User: I have a small designed binder and its target, the head-to-tail stopper from Mycobacterium sp. 852014-52144_SCH5372336. How does the starting design sit?

Target sequence: MQLGDQTVTFVTITEGPPDRNGYPTQIRTETDVHGCLFRPIDVDEKAGLFEIATEVWKATCPPEPVALAATAAGEVKHVGLTYQIIGGVQPFYDLDGEIRHVAVVCRRQVG

Starting design: SFNELQDYLPYIARNADDFRNIIEYFIREKGYSIDEAIEFLRRMVKFIRNNPGKKVAIQNVFSREEAIELIEEKIRELERRR

Backbone model:
């Protein structure tokens, strides 16, 4: 049984071919990861971390390849909103030494 | 076995009370023995101490030192009830 029943979409942003004017373009690739828990971060857990940008969220996800590979260059989407990944992806291990889940900290992208 | 708890911890243990409550749930409602709980918790502390570069599920919320203290306090409580 698992309590994570939310879907988090990982957005991987890579460099595409230059446009007709020679400027770099972006390729945005979206991959859904099921079985996640997406919640705001408890005040005690992140007190003082982002005094001004107050909404910080955590996606706790199965260790799917796209989640394990996520970086601060990427984004996540949840329920139609886009969040900027902040910091690195944090793996968490079971007692046999295998990665059991990952945590991704992110904040709402201000439009 | 009590190792099943590992499937719940990433999603439930948001604070010390949640951690204690899920352990009590496993004993009271899922029928695991106090000795099984102690054995699991001792394994967890041992893993944390022996693997400083790897975090276990409750370290999603707790520092390494806080996690050890929380687990060891629960072990002592369970030992008194045994």
């Amino acid at each position: 049984m698992q309590l994570g029943d939310q879907t988090v979409t990982f957005v991987t942003i890579t460099e595409g071919p230059p446009d007709r004017n020679g400027y770099p373009t972006q390729i945005r690739t979206e991959t859904d990861v099921h079985g996640c828990l997406f919640r705001p971060i408890d005040v005690d857990e992140k007190a003082g971390l982002f005094e001004i940008a107050t909404e910080v969220w955590k996606a706790t996800c199965p260790p799917e390849p796209v989640a394990l590979a996520a970086t601060a260059a990427g984004e996540v989407k949840h329920v139609g909103l886009t969040y900027q990944i902040i910091g690195g992806v944090q793996p968490f291990y079971d007692l046999d030494g295998e990665i059991r889940h990952v945590a991704v900290v992110c904040r709402r992208q201000v439009g | 076995s009590f190792n099943e708890l590992q499937d719940y911890l990433p999603y439930i243990a948001r604070n010390a009370d949640d951690f204690r409550n899920i352990i009590e749930y496993f004993i009271r409602e899922k029928g695991y023995s106090i000795d099984e709980a102690i054995e699991f918790l001792r394994r967890m502390v041992k893993f944390i101490r022996n693997n400083p570069g790897k975090k276990v599920a409750i370290q999603n919320v707790f520092s390494r030192e806080e996690a050890i203290e929380l687990i060891e306090e629960k072990i002592r409580e369970l030992e008194r009830r045994r």

Advisor: The structures and binding outcomes here all come from computation, with none measured in an experiment.

The binder's first helix lies against target M1, L3, G4, L37 and H101, with binder D7 forming a salt bridge to target R100. On the third helix, binder F40, R43, M44 and F47 gather around target L95. Binder K55, in the following loop, hydrogen bonds backbone to backbone with target Y93, and binder N60, on the fourth helix, meets target K58 and F92.

User: Each round changes the best design so far. What does A57->D do, on the binder's fourth helix?

Advisor: It ranks about level with the start. The alanine only grazes target F92, Y93 and H101, while the aspartate hydrogen bonds to H101. That brings no clear predicted gain, so A57 stays.

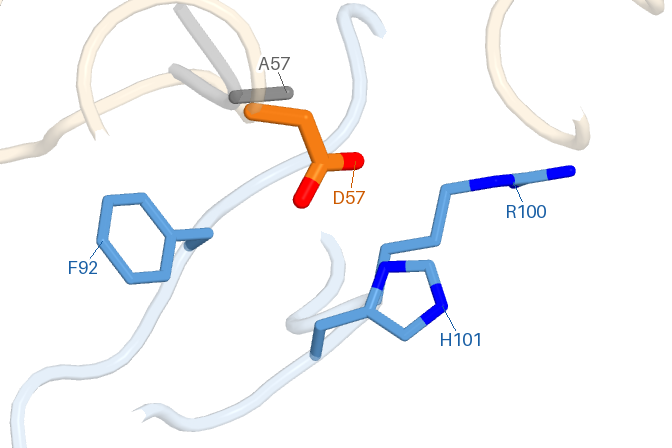
A57->D near target F92, R100 and H101, with the old side chain gray, the new one orange and target residues blue. Each close-up shows one of several predicted models, with close polar atoms joined by dashes; the text counts only contacts that most of the models share.

User: And K55->R, in the loop?

Advisor: The calculation has no real preference, and K55 stays. Arginine keeps the packing on target F92 and the backbone bond with Y93, adding a hydrogen bond to target Q90. A backbone bond needs no particular side chain, which may explain the tolerance.

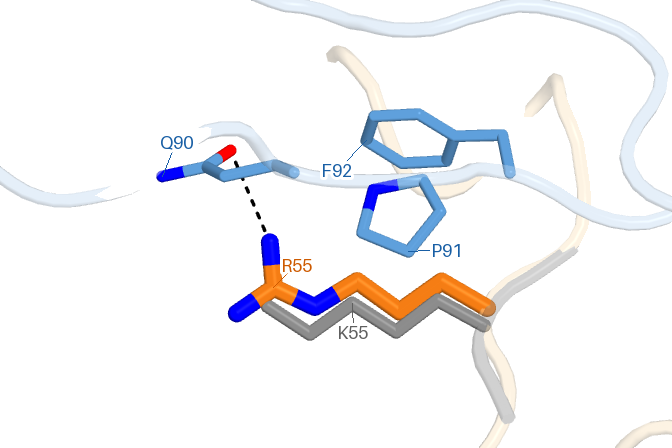
K55->R beside target Q90, P91 and F92.

User: What about F47->I, on the third helix?

Advisor: That is expected to hurt, so it is dropped. The phenylalanine spans target Y93, L95 and G97, whereas isoleucine reaches only L95. Both are hydrophobic, so the broad ring probably covers a surface that the shorter, branched chain cannot.

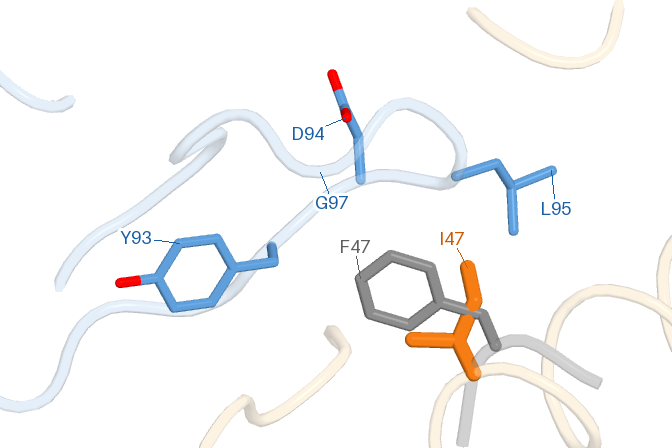
F47->I with target Y93, L95 and G97.

User: What happens with R14->D, just past the first helix?

Advisor: The ranking barely moves, and R14 remains. The arginine rests against target R39, another positive residue, and aspartate turns that into a salt bridge. Binder N60 also loses some contact with target K58, which might offset any benefit.

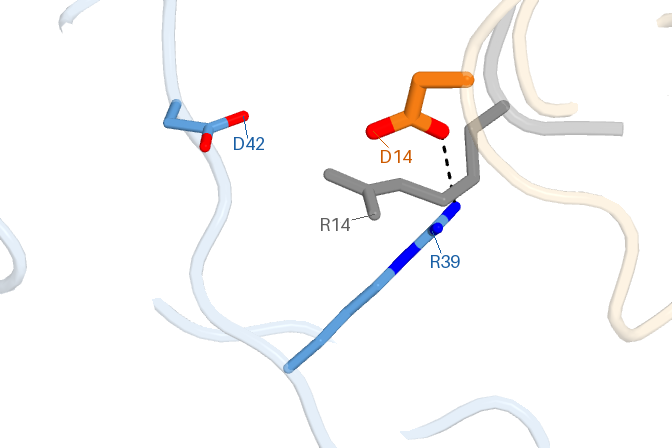
R14->D near target R39 and D42.

User: How do P10->Y, I12->Y and K54->L fare together?

Advisor: They leave the design about as likely to bind, by the model, and are set aside. On the first helix, Y10 extends proline's contact with target H101 to T60, F92 and the V102 backbone. Binder Y12 still touches target L3 and adds a bond to the Q2 backbone. In the loop, L54 meets target Y93 as lysine does. More contact does not automatically improve a prediction.

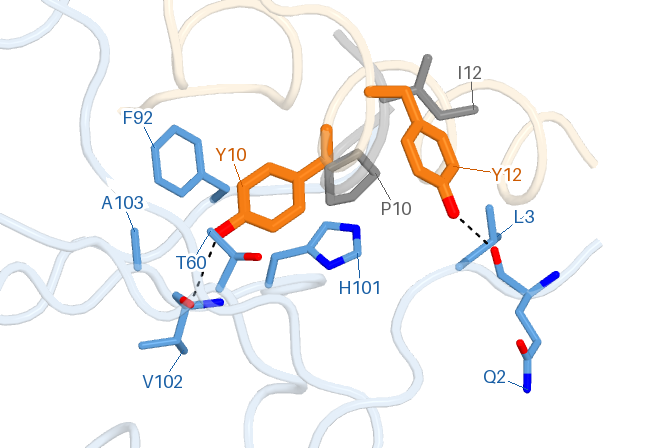
P10->Y and I12->Y among target Q2, L3, T60, F92, H101 and V102.

User: What does F47->A do?

Advisor: It ranks far lower and is dropped. Alanine removes the ring that covers target Y93, L95 and G97, and the model no longer places the binder with confidence. Together with the isoleucine result, this suggests that the ring is an anchor.

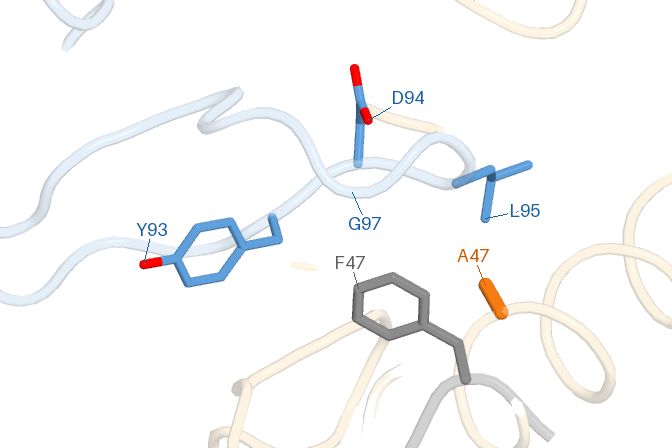
F47->A with target Y93, D94, L95 and G97.

User: And R43->N, F47->N and N60->K as a set?

Advisor: The calculation strongly disfavors them, so the starting design stands. No reliable arrangement emerges from which to read new contacts. The set removes the F47 ring and R43's salt bridge to target D96, and puts a positive charge where N60 faces target K58. Each could cost something, but their shares cannot be separated.

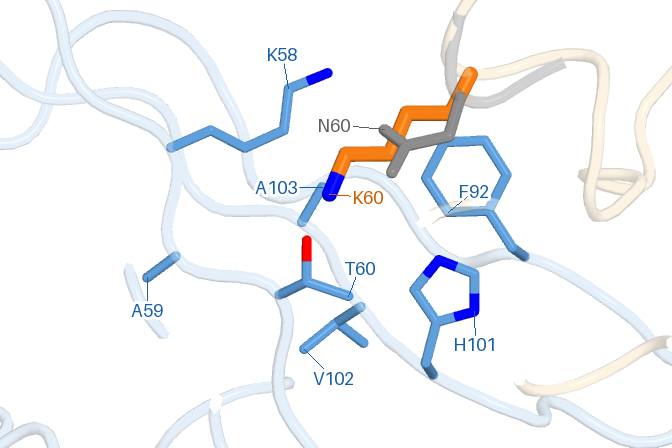
N60->K near target K58, T60 and F92, with the variant laid onto the earlier design's pose.

User: What about I12->L, on the first helix?

Advisor: It is expected to make little difference, and I12 stays. Leucine leans on target L3 just as isoleucine does. Since tyrosine also keeps that contact, the spot seems undemanding about shape.

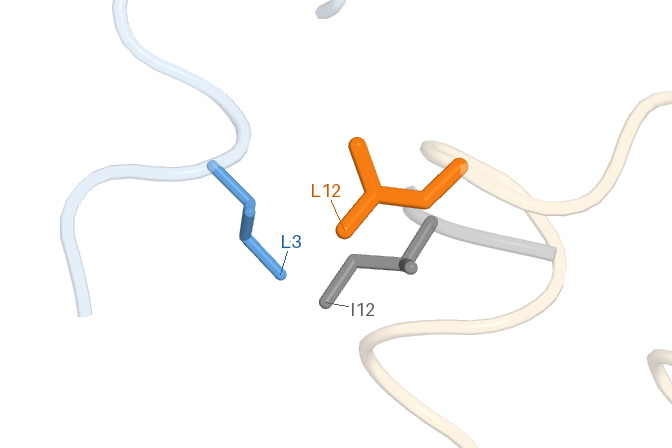
I12->L against target L3.

User: How does K55->L do?

Advisor: It ranks much the same and is not kept. Leucine preserves the backbone bond with target Y93 and the contact with F92, and also touches Q90. The lysine's charge therefore looks dispensable.

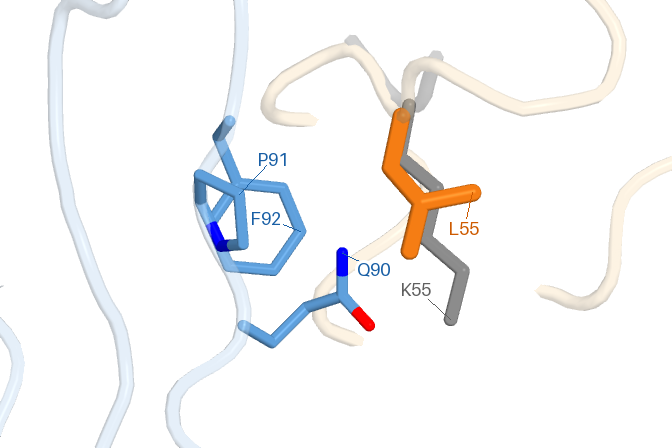
K55->L beside target Q90, P91 and F92.

User: And N60->D, on the fourth helix?

Advisor: This is favored by the calculation and becomes the best design so far. Asparagine hydrogen bonds to target K58, while aspartate forms a salt bridge with it and still rests on target F92. The two side chains are nearly the same size, so the complementary charge is the likely reason.

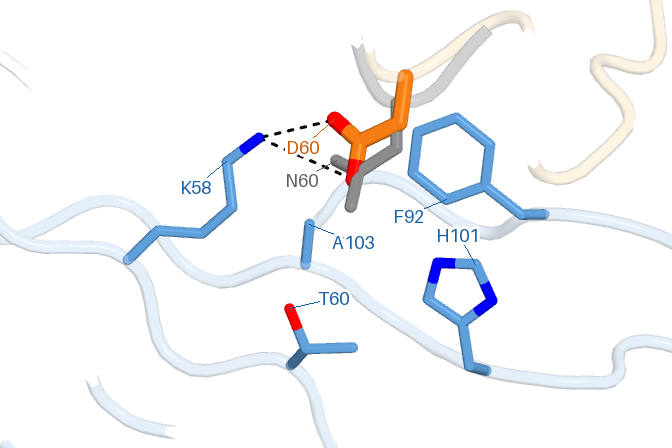
N60->D with target K58, T60 and F92.

User: What comes of D7->A, F40->W and R43->W?

Advisor: Together they are expected to hurt, and the design carrying only D60 stands. Binder A7 loses the salt bridge to target R100. On the third helix, W43 keeps touching target L95 but loses the bridge to D96, and W40 scarcely meets L95 despite its size. Lost charge pairing and poorer fit are both plausible causes.

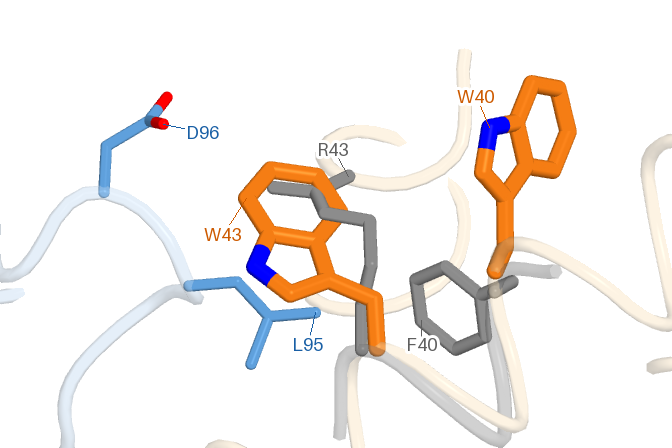
R43->W and F40->W near target L95 and D96.

User: What about R43->M alone?

Advisor: The ranking holds roughly steady, and R43 stays. Methionine gives up the salt bridge to target D96 but still lies against L95. That bridge appears to be optional, although new hydrogen bonds from binder N3 and D60 may compensate.

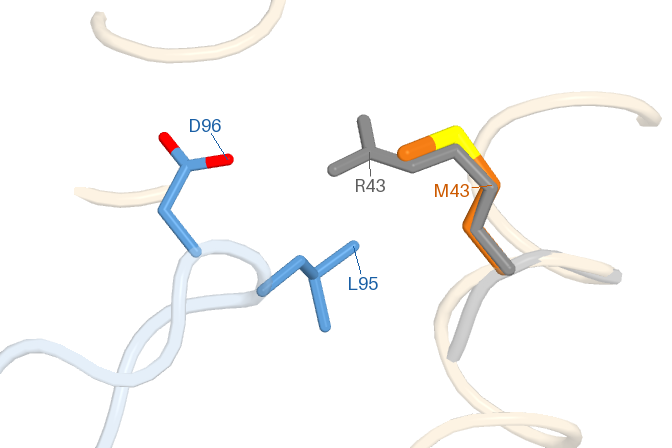
R43->M near target L95 and D96.

User: And Y11->N, on the first helix?

Advisor: By the model, binding is about equally likely, so Y11 remains. Tyrosine covers target L3, G4 and L37 and bonds to the G35 backbone, while asparagine keeps only L37. Contacts shift elsewhere along the helix, but they do not clearly explain why losing so much costs so little.

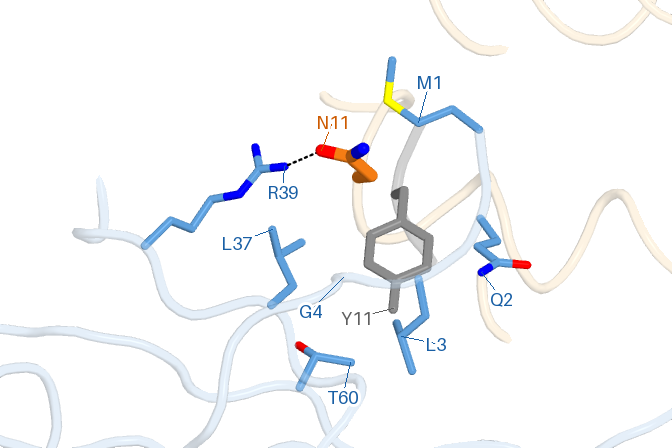
Y11->N with target L3, G4 and L37.

User: What do Y11->F, V56->I and Q59->A do?

Advisor: The combination ranks lower and is dropped. Binder F11 touches target L3, L37 and T60 but lacks the hydroxyl that bonds to G35. Binder positions 56, in the loop, and 59, on the fourth helix, only skim the target around F92 before and after. Asparagine at 11 loses the G35 bond without a penalty, so the cause here is unclear.

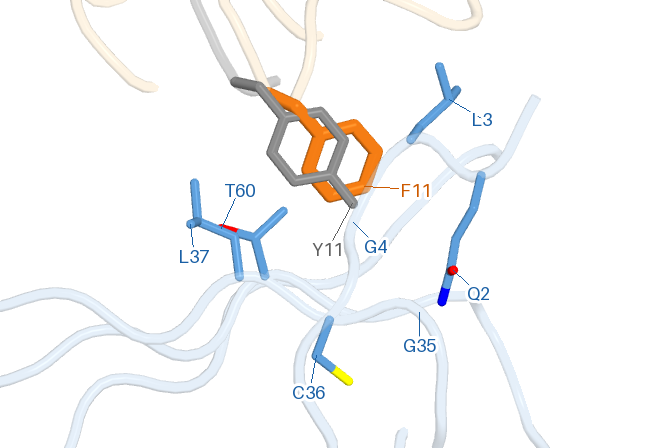
Y11->F with target L3, G35, L37 and T60.

User: How about P10->A?

Advisor: It is expected to help, and A10 joins D60 in the best design so far. Alanine touches target H101 as proline does, and binder N3 now reaches target R100. Proline lacks the backbone hydrogen that a helix uses for bonding, so alanine may steady the first helix. The earlier tyrosine also removes proline without a gain, but it is bulkier and comes with other changes.

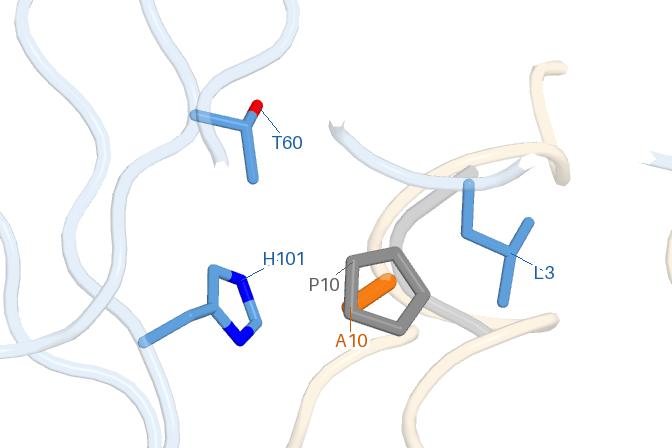
P10->A near target L3, T60 and H101.

User: What happens with D7->T, M44->A and K55->A?

Advisor: The design becomes far less likely to bind, by the model, and none is kept. Binder T7 trades the salt bridge to target R100 for a hydrogen bond and touches L3. Binder A44 still meets target L95, and A55 keeps its contacts with F92 and Y93. The lost bridge is a suspect, as in the set containing A7, but trimming two long side chains may also matter.

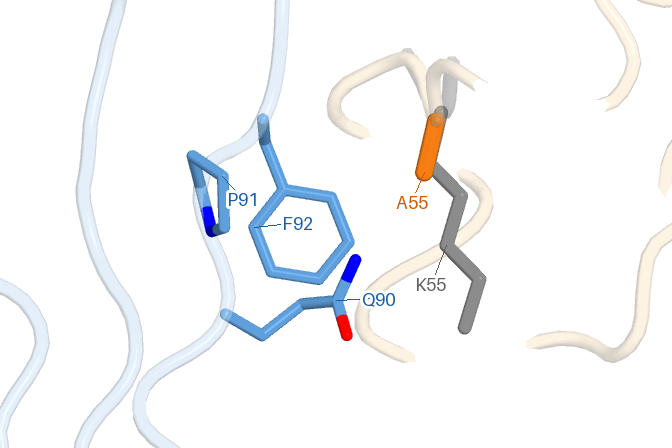
K55->A beside target Q90, P91 and F92.

User: And Q6->E, on the first helix?

Advisor: The calculation is about neutral, and the change is not adopted. Like glutamine, glutamate rests on target D94 and bonds to the L95 backbone. It also brings a negative charge close to D94, with no evident net cost.

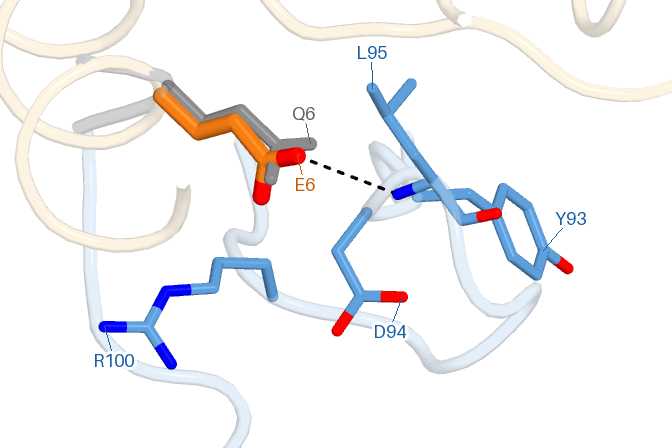
Q6->E near target D94, L95 and R100.

User: What about N3->H, Q6->E and M44->Q together?

Advisor: They rank higher, and all three enter the best design so far. Where N3 only touches target R100, H3 packs against and hydrogen bonds to both D94 and R100. Binder E6 behaves as it does alone, Q44 keeps methionine's contact with target L95, and binder R43 loses its bridge to D96. The histidine's new contacts are a plausible source of the gain, but no variant isolates it.

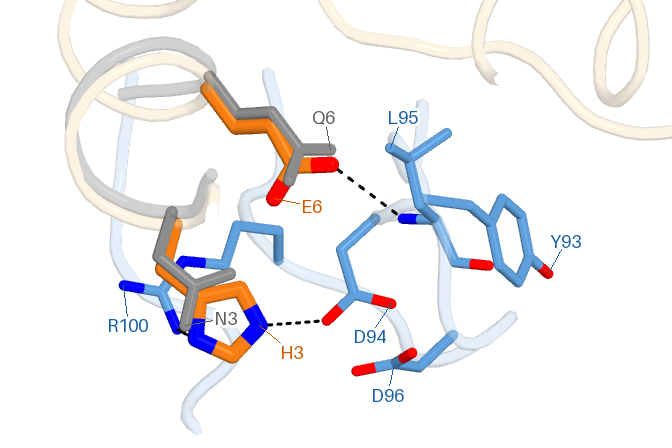
Q6->E and N3->H with target D94, L95 and R100.

User: What does Q44->D do, on the third helix?

Advisor: It is expected neither to help nor to hurt appreciably, so Q44 stays. Aspartate still touches target L95, while binder R43 regains its bridge to target D96 and bonds to the L95 backbone. Again, that bridge seems to matter little.

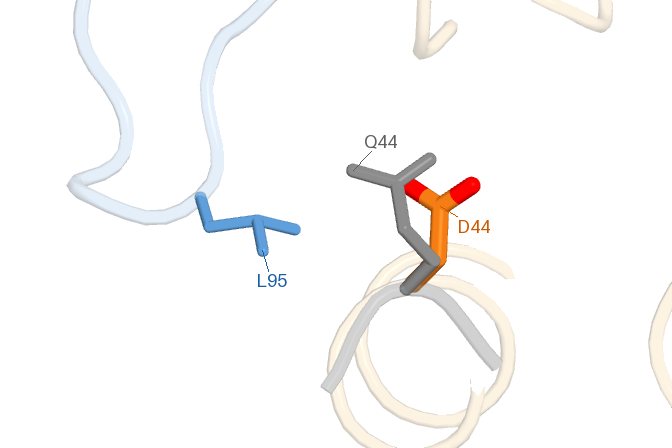
Q44->D beside target L95.

User: Which design is best overall?

Advisor: The one carrying N3->H, Q6->E, P10->A, M44->Q and N60->D. It ranks far higher than the start, and its interface is predicted with confidence.

Final design: SFHELEDYLAYIARNADDFRNIIEYFIREKGYSIDEAIEFLRRQVKFIRNNPGKKVAIQDVFSREEAIELIEEKIRELERRR

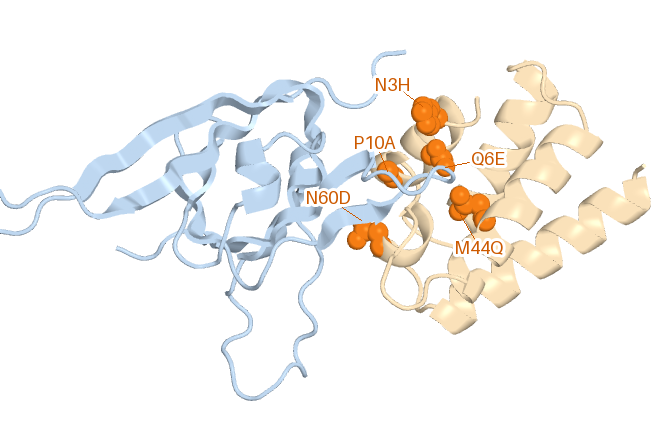
The whole final complex, with the target pale blue, the binder pale orange and the side chains that differ from the start as orange spheres.

User: So what does this target want from a binder?

Advisor: The predictions favor a broad aromatic ring at binder position 47, covering target Y93, L95 and G97, and an aspartate at 60 to pair with target K58. On the first helix, they prefer alanine to proline at 10. With less certainty, because the evidence comes from combined changes, they favor aspartate at 7 facing target R100 and histidine at 3 linking target D94 and R100.

The binder's backbone at 55 pairs with target Y93 under every side chain tried there. Binder positions 11, 12, 14, 43, 44 and 57 also tolerate substitution, and an extra hydrogen bond or salt bridge often brings no predicted gain.

Above all, the predictions argue against shrinking F47. They also disfavor the combinations that remove D7's charge, whether alongside tryptophans near target L95 or alanines at binder positions 44 and 55.